# Shaping a nanobody against Rhizobium RPC12/RpoP

The target is a Rhizobium protein annotated as DNA-directed RNA polymerase subunit RPC12/RpoP.

Target sequence: MPEIHPFKRLRSWTLRTAQDQGQILVVRCDYCRVTYRYLPVDLLELCGDLTLDKVLDRFRCNRCGKKHYLNLKLHFPHGSEYGSLPVRRLKEVRTVAVPIWSEDVLR

Its site centers on strands carrying Val26, Arg28, Arg33, Asn71, Lys73 and His75. Nearby loops contribute Phe7, Asp30, Tyr31, His68 and Tyr69, and a helix adds Leu56 and Asp57. The binder is a 125-residue nanobody, numbered sequentially along its chain.

Starting nanobody: QVQLVESGGGVVQPGRSLRLSCAASGSLDSFLSIGWYRQAPGKQRELVASISLQRGRINYADSVKGRFTISRDNSKNTMYLQMNSLKPEDTAVYYCYASDPGAGGDDDDDDYNYWGQGTQVTVSS

This is the structural model for those sequences.
């Protein structure tokens, strides 16, 4: 059966949809010609259940730092890829305090 | 599968224009991105201009912004690179590409990209 066109899924699918369909996210930087692979479960933890186009908007290329050359493809892993296909994993999320100041008068 | 054939290269004086064409043997609409790279002697291949078909976004390298324009004619399966105000630094072999990367592979996995043979552009006085 023909596969649904990848960019029609980008706006209609969410991270939850990708997870439920057993997909991984393959992110390619056209500038660097490098590919990164992510699991939906990790991105759900990082940014919640967004549509895939909005998820992609949060990425920067790890090599060049650019945002606008990134494209996303979904991939259903084959049995032989388990144990061998490299993926980036979310290890932890840290929160930093950012002070916000305003001007006032002495009281 | 698609075959890509570039044309329109040549030798021109600085400040002149050239238009490159890339004819595809089939539809380009299913690719994630299409566009142009170039490679000068002794340098790595660099992105010049791209159309993200997935995002509907056009990107240009900083060195060509304002001088080059990428476009396509959907009815002819053809994309174009209009190159204005050419400089000696633009001298390179220009390649068109269409990208549909797979899940795996390394940085040089050509199985995910289709490339033309290249067309020489030489800008010299």
């Amino acid at each position: 059966m023909p596969e649904i066109h990848p960019f029609k899924r980008l706006r209609s699918w969410t991270l939850r949809t990708a997870q439920d369909q057993g997909q991984i996210l393959v992110v390619r930087c056209d500038y660097c010609r490098v590919t990164y692979r992510y699991l939906p479960v990790d991105l759900l933890e990082l940014c919640g259940d967004l549509t895939l186009d909005k998820v992609l908007d949060r990425f920067r290329c790890n090599r060049c730092g650019k945002k606008h050359y990134l494209n996303l493809k979904l991939h259903f892993p084959h049995g032989s890829e388990y144990g061998s296909l490299p993926v980036r994993r979310l290890k932890e999320v840290r929160t930093v305090a950012v002070p916000i100041w305003s001007e006032d008068v002495l009281r | 599968q698609v075959q890509l054939v570039e044309s329109g290269g040549g030798v021109v004086q600085p400040g002149r224009s050239l238009r490159l064409s890339c004819a595809a043997s089939g539809s380009l609409d299913s690719f994630l991105s299409i566009g142009w790279y170039r490679q000068a002697p002794g340098k790595q291949r660099e992105l010049v201009a791209s159309i993200s078909l997935q995002r509907g976004r056009i990107n240009y390298a900083d060195s060509v912004k304002g001088r080059f324009t990428i476009s396509r004619d959907n009815s002819k399966n053809t994309m174009y690179l209009q190159m204005n105000s050419l400089k000696p630094e633009d001298t390179a072999v220009y390649y068109c590409y269409a990208s549909d990367p797979g899940a795996g592979g390394d940085d040089d996995d050509d199985d995910y990209n289709y490339w033309g043979q290249g067309t020489q552009v030489t800008v010299s006085s």

All structures and binding outcomes here are computed, not measured. Each mutant is built from the current lead, initially the starting nanobody, and compared with it. Substitutions always refer to the nanobody.

## Around the target's Asn71, His68 and Asp57

The first mutant is Leu32→Phe + Arg57→Met. Leu32 in CDR1 rests against the target's Asn71, while Arg57 in CDR2 lies along the target's His68 and hydrogen-bonds to it. Under these substitutions, predicted affinity moves downward. The mutant has no reliable placement, so its contacts cannot be read, though a bulky ring at 32 or the loss of a hydrogen-bond donor at 57 could be responsible.

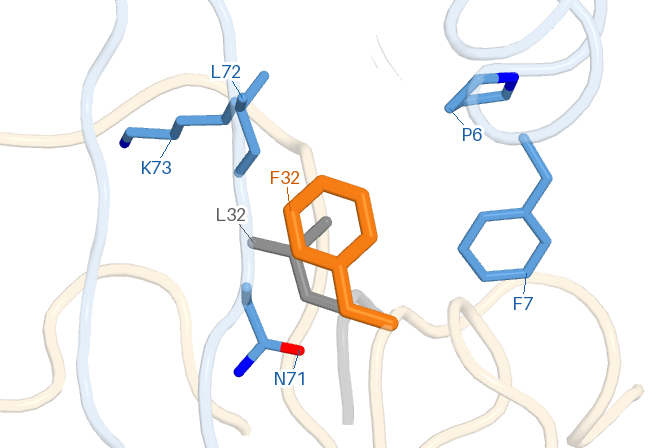
Leu32→Phe near target Phe7, Asn71 and Lys73, with the old side chain gray, the new one orange and target residues blue. Each close-up shows one of several predicted models, with close polar atoms joined by dashes; some don't hold up in repeat predictions, and the text doesn't count them.

Next comes Arg55→Leu + Ala103→Trp. Arg55 in CDR2 leans on the target's Leu56 and forms a salt bridge with its Asp57. Ala103 in CDR3 touches target His75 and makes a backbone hydrogen bond to target Arg37. Our model estimates that the pair diminishes binding. The pose is uncertain, but leucine cannot form a salt bridge, and tryptophan needs far more room than alanine.

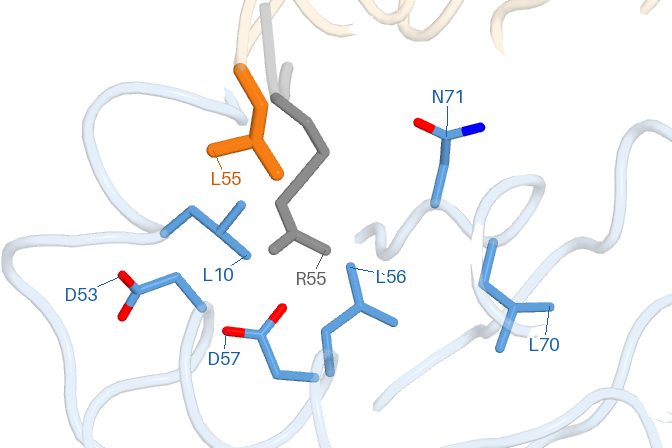
Arg55→Leu, overlaid on the earlier pose, near target Asp53, Leu56 and Asp57.

Asp29→Arg + Ser30→Asn + Gly105→Phe alters the edges of the interface. In CDR1, Asp29 grazes the target's His5 and Phe7, and Ser30 sits against that same histidine. Gly105 in CDR3 just reaches target Arg37. Relative to the current lead, this mutant is predicted to bind worse. It docks ambiguously, and such light original contacts do not explain the loss.

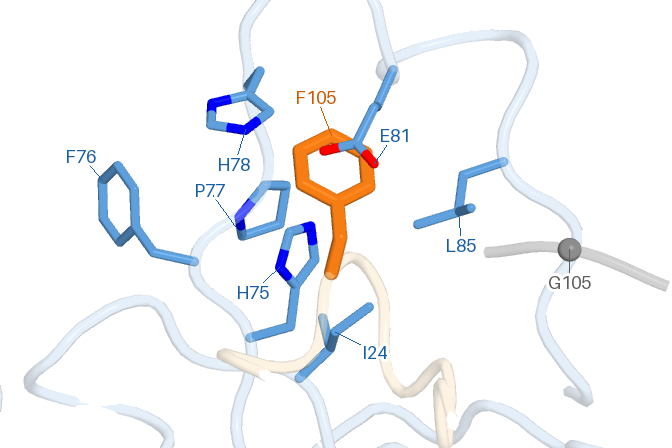
Gly105→Phe, overlaid on the earlier pose, near target His75, Phe76 and Glu81.

Asn59→Ser + Gly105→Leu changes that glycine again, together with a CDR2 asparagine that contacts the target's His68 and Tyr69 and hydrogen-bonds to the His68 backbone. Owing to these changes, the modelled complex weakens, and no clear pose emerges. Serine may be too short for asparagine's job, or the loop may need glycine's flexibility at 105.

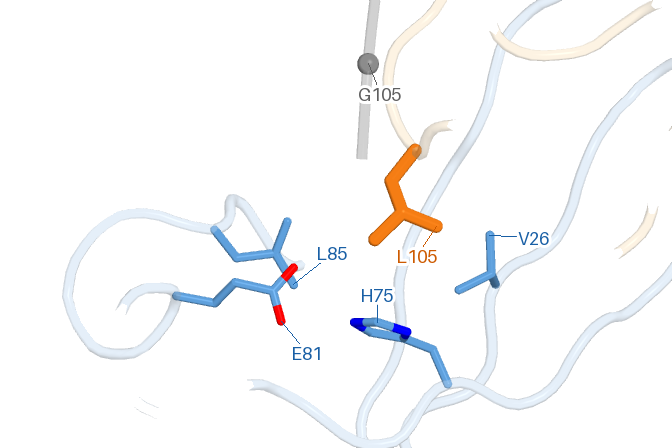
Gly105→Leu, overlaid on the earlier pose, near target Val26, His75 and Leu85.

## The target's Asp30 and its basic neighbors

In Ser33→Asn + Asp107→Tyr, both original residues make polar contacts. Ser33 in CDR1 hydrogen-bonds to the target's Asp30, and Asp107 in CDR3 touches target Val34 and pairs with target Arg63. With this combination, computed affinity falls. There is no dependable structure to inspect, but the longer asparagine may fit poorly where serine makes its bond, and tyrosine replaces a charge with bulk.

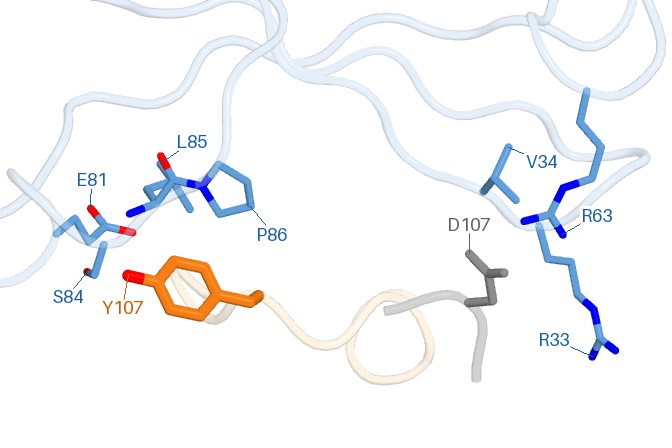
Asp107→Tyr, overlaid on the earlier pose, near target Arg33, Val34 and Arg63.

Arg55→His + Pro101→Asp revisits the arginine that meets the target's Leu56 and Asp57. Pro101 in CDR3 lies against target Arg28, with a backbone hydrogen bond to target Lys73. Our model estimates that the two substitutions reduce binding, and it leaves the pose unresolved. Histidine is shorter than arginine and mostly neutral, so it may fail to keep the salt bridge, while aspartate offers little nonpolar surface.

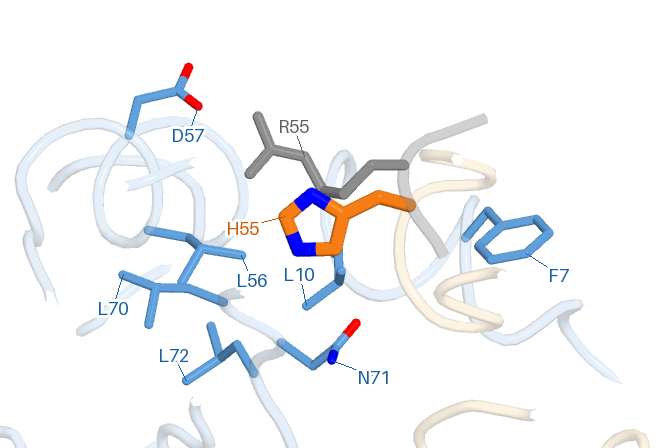
Arg55→His near target Leu56, Asp57 and Leu70.

Arg57→Phe + Ser99→Asp replaces the arginine bonded to target His68 and a CDR3 serine that only brushes target Asp30. Compared with the current lead, the mutant is expected to bind better, and it becomes the new lead.

Phe57 stays against the target's His68 without the hydrogen bond, and framework Tyr60 loses its backbone bond to target Tyr69. Asp99, however, forms salt bridges with the target's Arg28 and Arg33. These plausibly outweigh both the losses and the repulsion from nearby target Asp30, although neither substitution is tested alone.

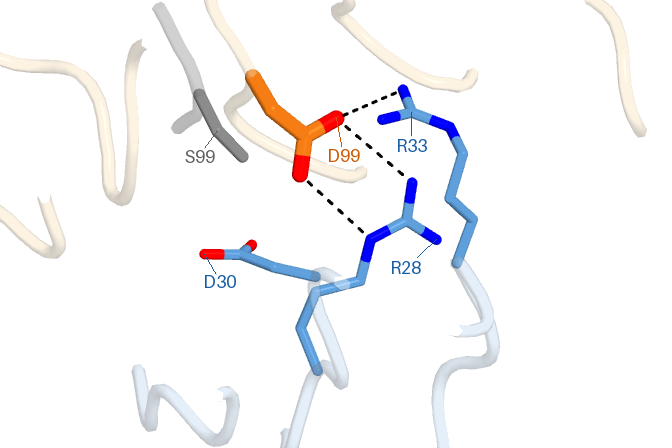
Ser99→Asp among target Arg28, Asp30 and Arg33.

Pro101→Ile + Ala103→Pro works within CDR3. Pro101 still meets the target's Arg28 and Lys73, and Ala103 rests on target His75. As a result of this pair, the modelled complex strengthens, and both substitutions are carried forward.

Ile101 keeps the backbone bond to target Lys73 and nestles against target Val26, Arg28 and Lys73. Long basic side chains have hydrocarbon stems, which can make good partners for a branched hydrophobic residue. Pro103 only skims the target's His75 and Glu81, so any benefit may come from shaping the loop. Elsewhere, the nanobody's Tyr60 regains its bond and its Asn113 hydrogen-bonds to target Arg28 and Arg33.

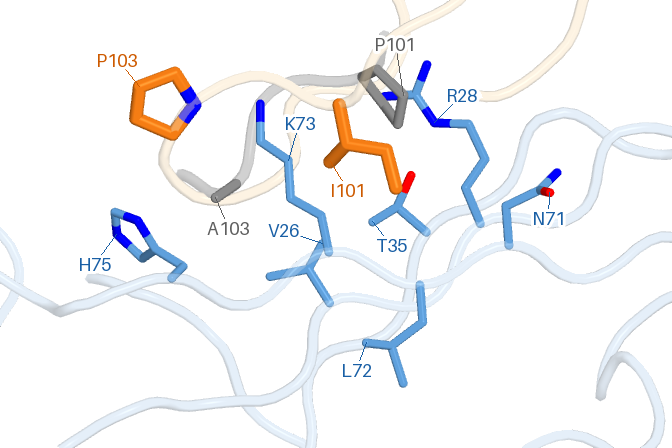
Pro101→Ile + Ala103→Pro near target Val26, Arg28, Lys73 and His75.

## CDR3 along the target's strands

Arg55→Lys + Asp99→Arg + Asp106→Trp changes three charged residues. Arg55 pairs with target Asp57, Asp99 pairs with target Arg28 and Arg33, and Asp106 in CDR3 makes only glancing contact with target Arg28. Under these substitutions, predicted affinity drops sharply, with no trustworthy pose. Placing a positive charge at 99, facing the target's arginines, is the obvious suspect, though the other changes may contribute.

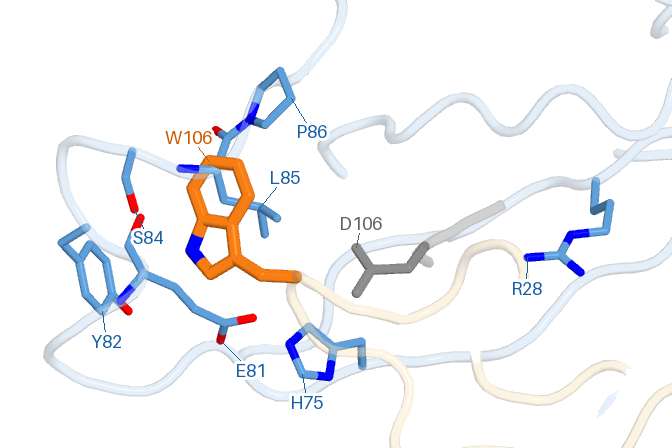
Asp106→Trp, overlaid on the earlier pose, near target Arg28, His75 and Leu85.

Leu53→Tyr + Ile101→Ser involves two hydrophobic residues. Leu53 in CDR2 touches the target's Phe7, and Ile101 sits among its Val26, Arg28 and Lys73. Our model estimates that the pair greatly diminishes binding. The mutant finds no settled position, possibly because serine leaves isoleucine's space unfilled or tyrosine crowds the target's phenylalanine.

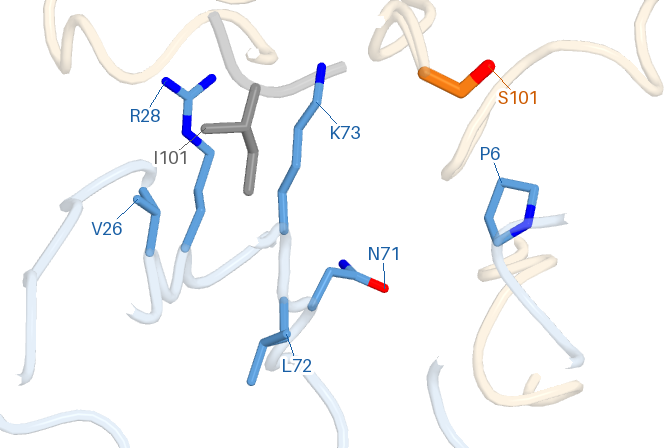
Ile101→Ser, overlaid on the earlier pose, near target Val26, Arg28 and Lys73.

Tyr97→His + Asp99→Glu + Asp100→Tyr alters the start of CDR3. Tyr97 lightly contacts target Asp30 and Arg33, Asp99 bridges the target's Arg28 and Arg33, and Asp100 forms a salt bridge with target Lys73. Relative to the current lead, predicted binding is far worse, and the docking is uncertain. Glutamate keeps the charge at 99 but changes its reach, while tyrosine at 100 removes the lysine's acidic partner. Either could matter.

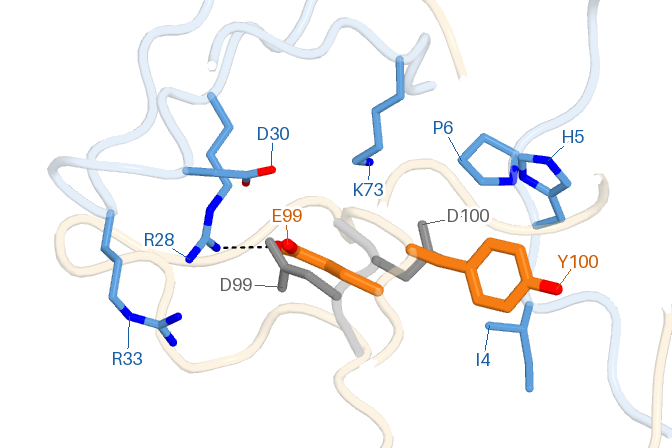
Asp99→Glu + Asp100→Tyr near target Arg28, Asp30, Arg33 and Lys73.

Tyr97→His + Pro103→Phe swaps two residues on the fringe, with Tyr97 near target Asp30 and Arg33, and Pro103 near target His75 and Glu81. Owing to this pair, the computed complex weakens severely and lacks a well-defined pose. The faint original contacts cannot account for that, so these residues may matter for the nanobody's own shape.

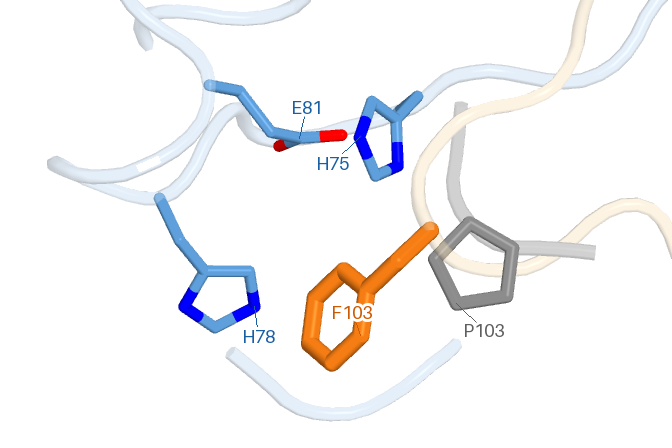
Pro103→Phe near target His75, His78 and Glu81.

## CDR1 and CDR3 around the target's Asn71 and Lys73

Leu32→Phe + Pro103→Val replaces the leucine against target Asn71 and the proline that skims target His75 and Glu81. With these substitutions, modelled affinity moves steeply downward. Although no reliable structure results, phenylalanine at 32 has now appeared in two losing mutants, as has the removal of Pro103. Crowding and a less constrained loop are both plausible causes.

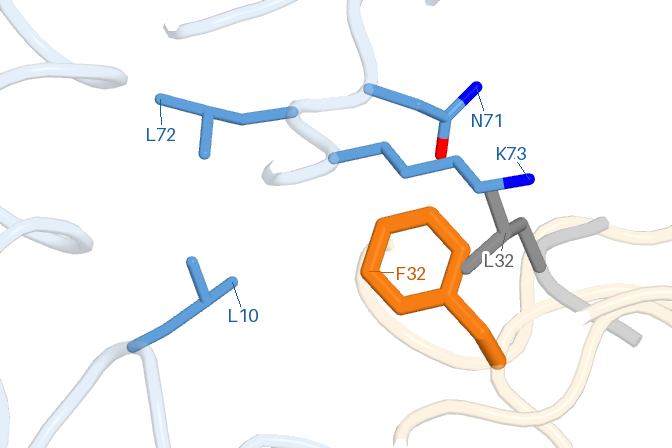
Leu32→Phe near target Leu10, Asn71 and Lys73.

Leu32→Ile + Asp107→Gly changes the same leucine, along with an aspartate that in the current lead only grazes the target's Arg28 and Arg33. Our model estimates that the pair boosts binding, making this the new lead.

Ile32 contacts target Lys73 as well as Asn71, while Gly107 remains peripheral. The nanobody's Asp108 gains a salt bridge with target Arg33, its Asp99 settles against target Arg28, and the backbone bond to target Lys73 passes from Ile101 to Asp100. Isoleucine may fit better without adding bulk, and glycine may free the loop to present its neighboring aspartate.

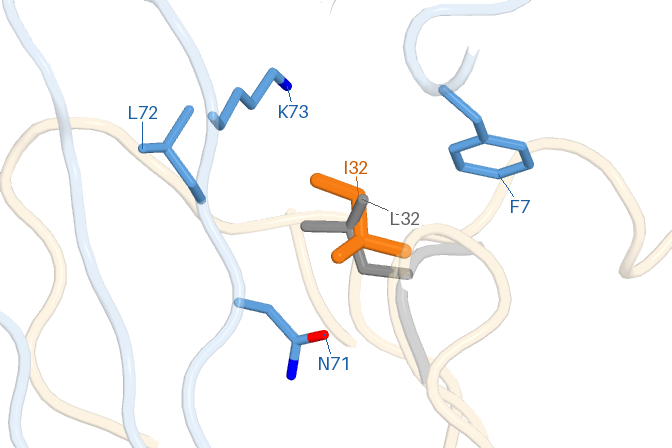
Leu32→Ile near target Phe7, Asn71 and Lys73.

In Asp29→Glu + Asp100→Ser, Asp29 is scarcely in contact with target His5, whereas Asp100 holds target Lys73 through a salt bridge and a backbone hydrogen bond. Against the current lead, this mutant is expected to bind much worse.

Glu29 makes no consistent contact, Ser100 keeps only the backbone bond, and the pose shifts. Asp99 picks up the target's Lys73 but loses its salt bridge to Arg33 and its packing against Arg28. Ile101 leaves target Val26, while Arg55 gains bonds to the target backbone at Lys67 and Leu70. One reading is that the lysine, deprived of its partner, draws Asp99 out of position.

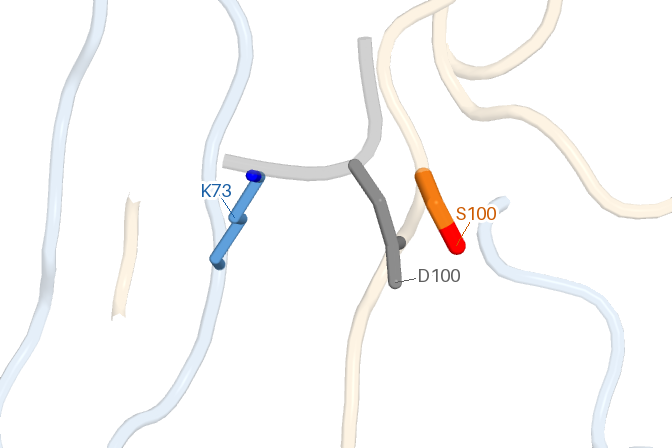
Asp100→Ser beside target Lys73.

## CDR2 at the target's Asp30 and His68

Ser50→Val + Phe57→Arg + Gly102→Pro spans CDR2 and CDR3. Ser50 just reaches target Asp30, Phe57 lies against target His68, and Gly102 brushes target Val26 and Arg28. Through these changes, the predicted complex strengthens, and all three are kept.

Val50 sits more firmly against target Asp30. The restored Arg57 contacts and hydrogen-bonds to target His68, and now also forms a salt bridge with target Asp57. Pro102 touches the target only lightly and may stiffen the loop. The nanobody's Ser33 gains a bond to target Asn71, its Tyr37 gains one to the target's Tyr31 backbone, and Ile101 reaches target Leu72.

In exchange, Ile32 loses contact with target Lys73, Asp100 loses its backbone bond there, and Asp99 no longer packs against target Arg28. Arginine's return suggests that the earlier gain with Phe57 owed more to Asp99, though no mutant isolates this.

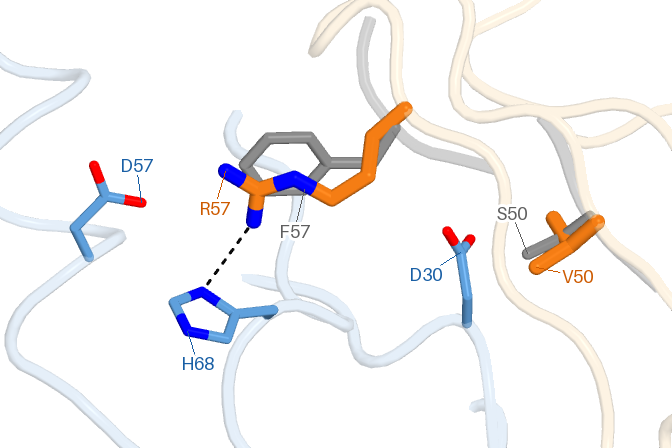
Phe57→Arg + Ser50→Val near target Asp30, Asp57 and His68.

## What this target wants

That last mutant is the best design overall, with a confidently modelled interface and predicted binding far better than the start. It carries Leu32→Ile + Ser50→Val + Ser99→Asp + Pro101→Ile + Gly102→Pro + Ala103→Pro + Asp107→Gly.

Final nanobody: QVQLVESGGGVVQPGRSLRLSCAASGSLDSFISIGWYRQAPGKQRELVAVISLQRGRINYADSVKGRFTISRDNSKNTMYLQMNSLKPEDTAVYYCYADDIPPGGDGDDDDYNYWGQGTQVTVSS

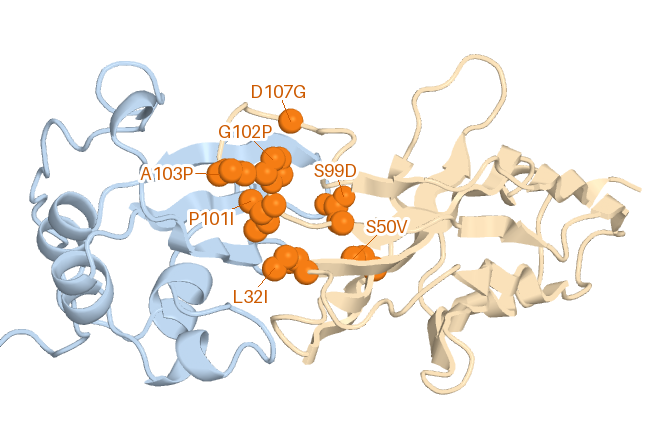
The whole final complex, with the target pale blue, the nanobody pale orange and side chains that differ from the start as orange spheres.

The predictions favor acidic CDR3 residues facing the target's basic strands: Asp99 and Asp108 against its Arg28 and Arg33, and Asp100 against its Lys73. CDR2 supplies the opposite charge, with Arg55 and Arg57 meeting the target's Asp57.

For packing, they favor aliphatic side chains: Ile101 across the target's Val26, Arg28 and Asn71 to Lys73, Ile32 and Leu53 by its Phe7, and Val50 on its Asp30. The nanobody's Ser33, Ser52, Gln54 and Asn59 provide hydrogen bonds around the target's His68 to Leu72, while framework Tyr37 and Leu47 cover the target's Asp30 and Tyr31 loop. Prolines at nanobody positions 102 and 103 and glycines at 105 and 107 may set the course of CDR3.

On the nanobody, the predictions argue against a positive charge at 99, losing the acid at 100, replacing Arg55, a small polar residue at 101, and bulky side chains at 32, 103 or 105. Every mutant combines substitutions, so these are patterns across the modelled designs, and no single change is shown to be the cause.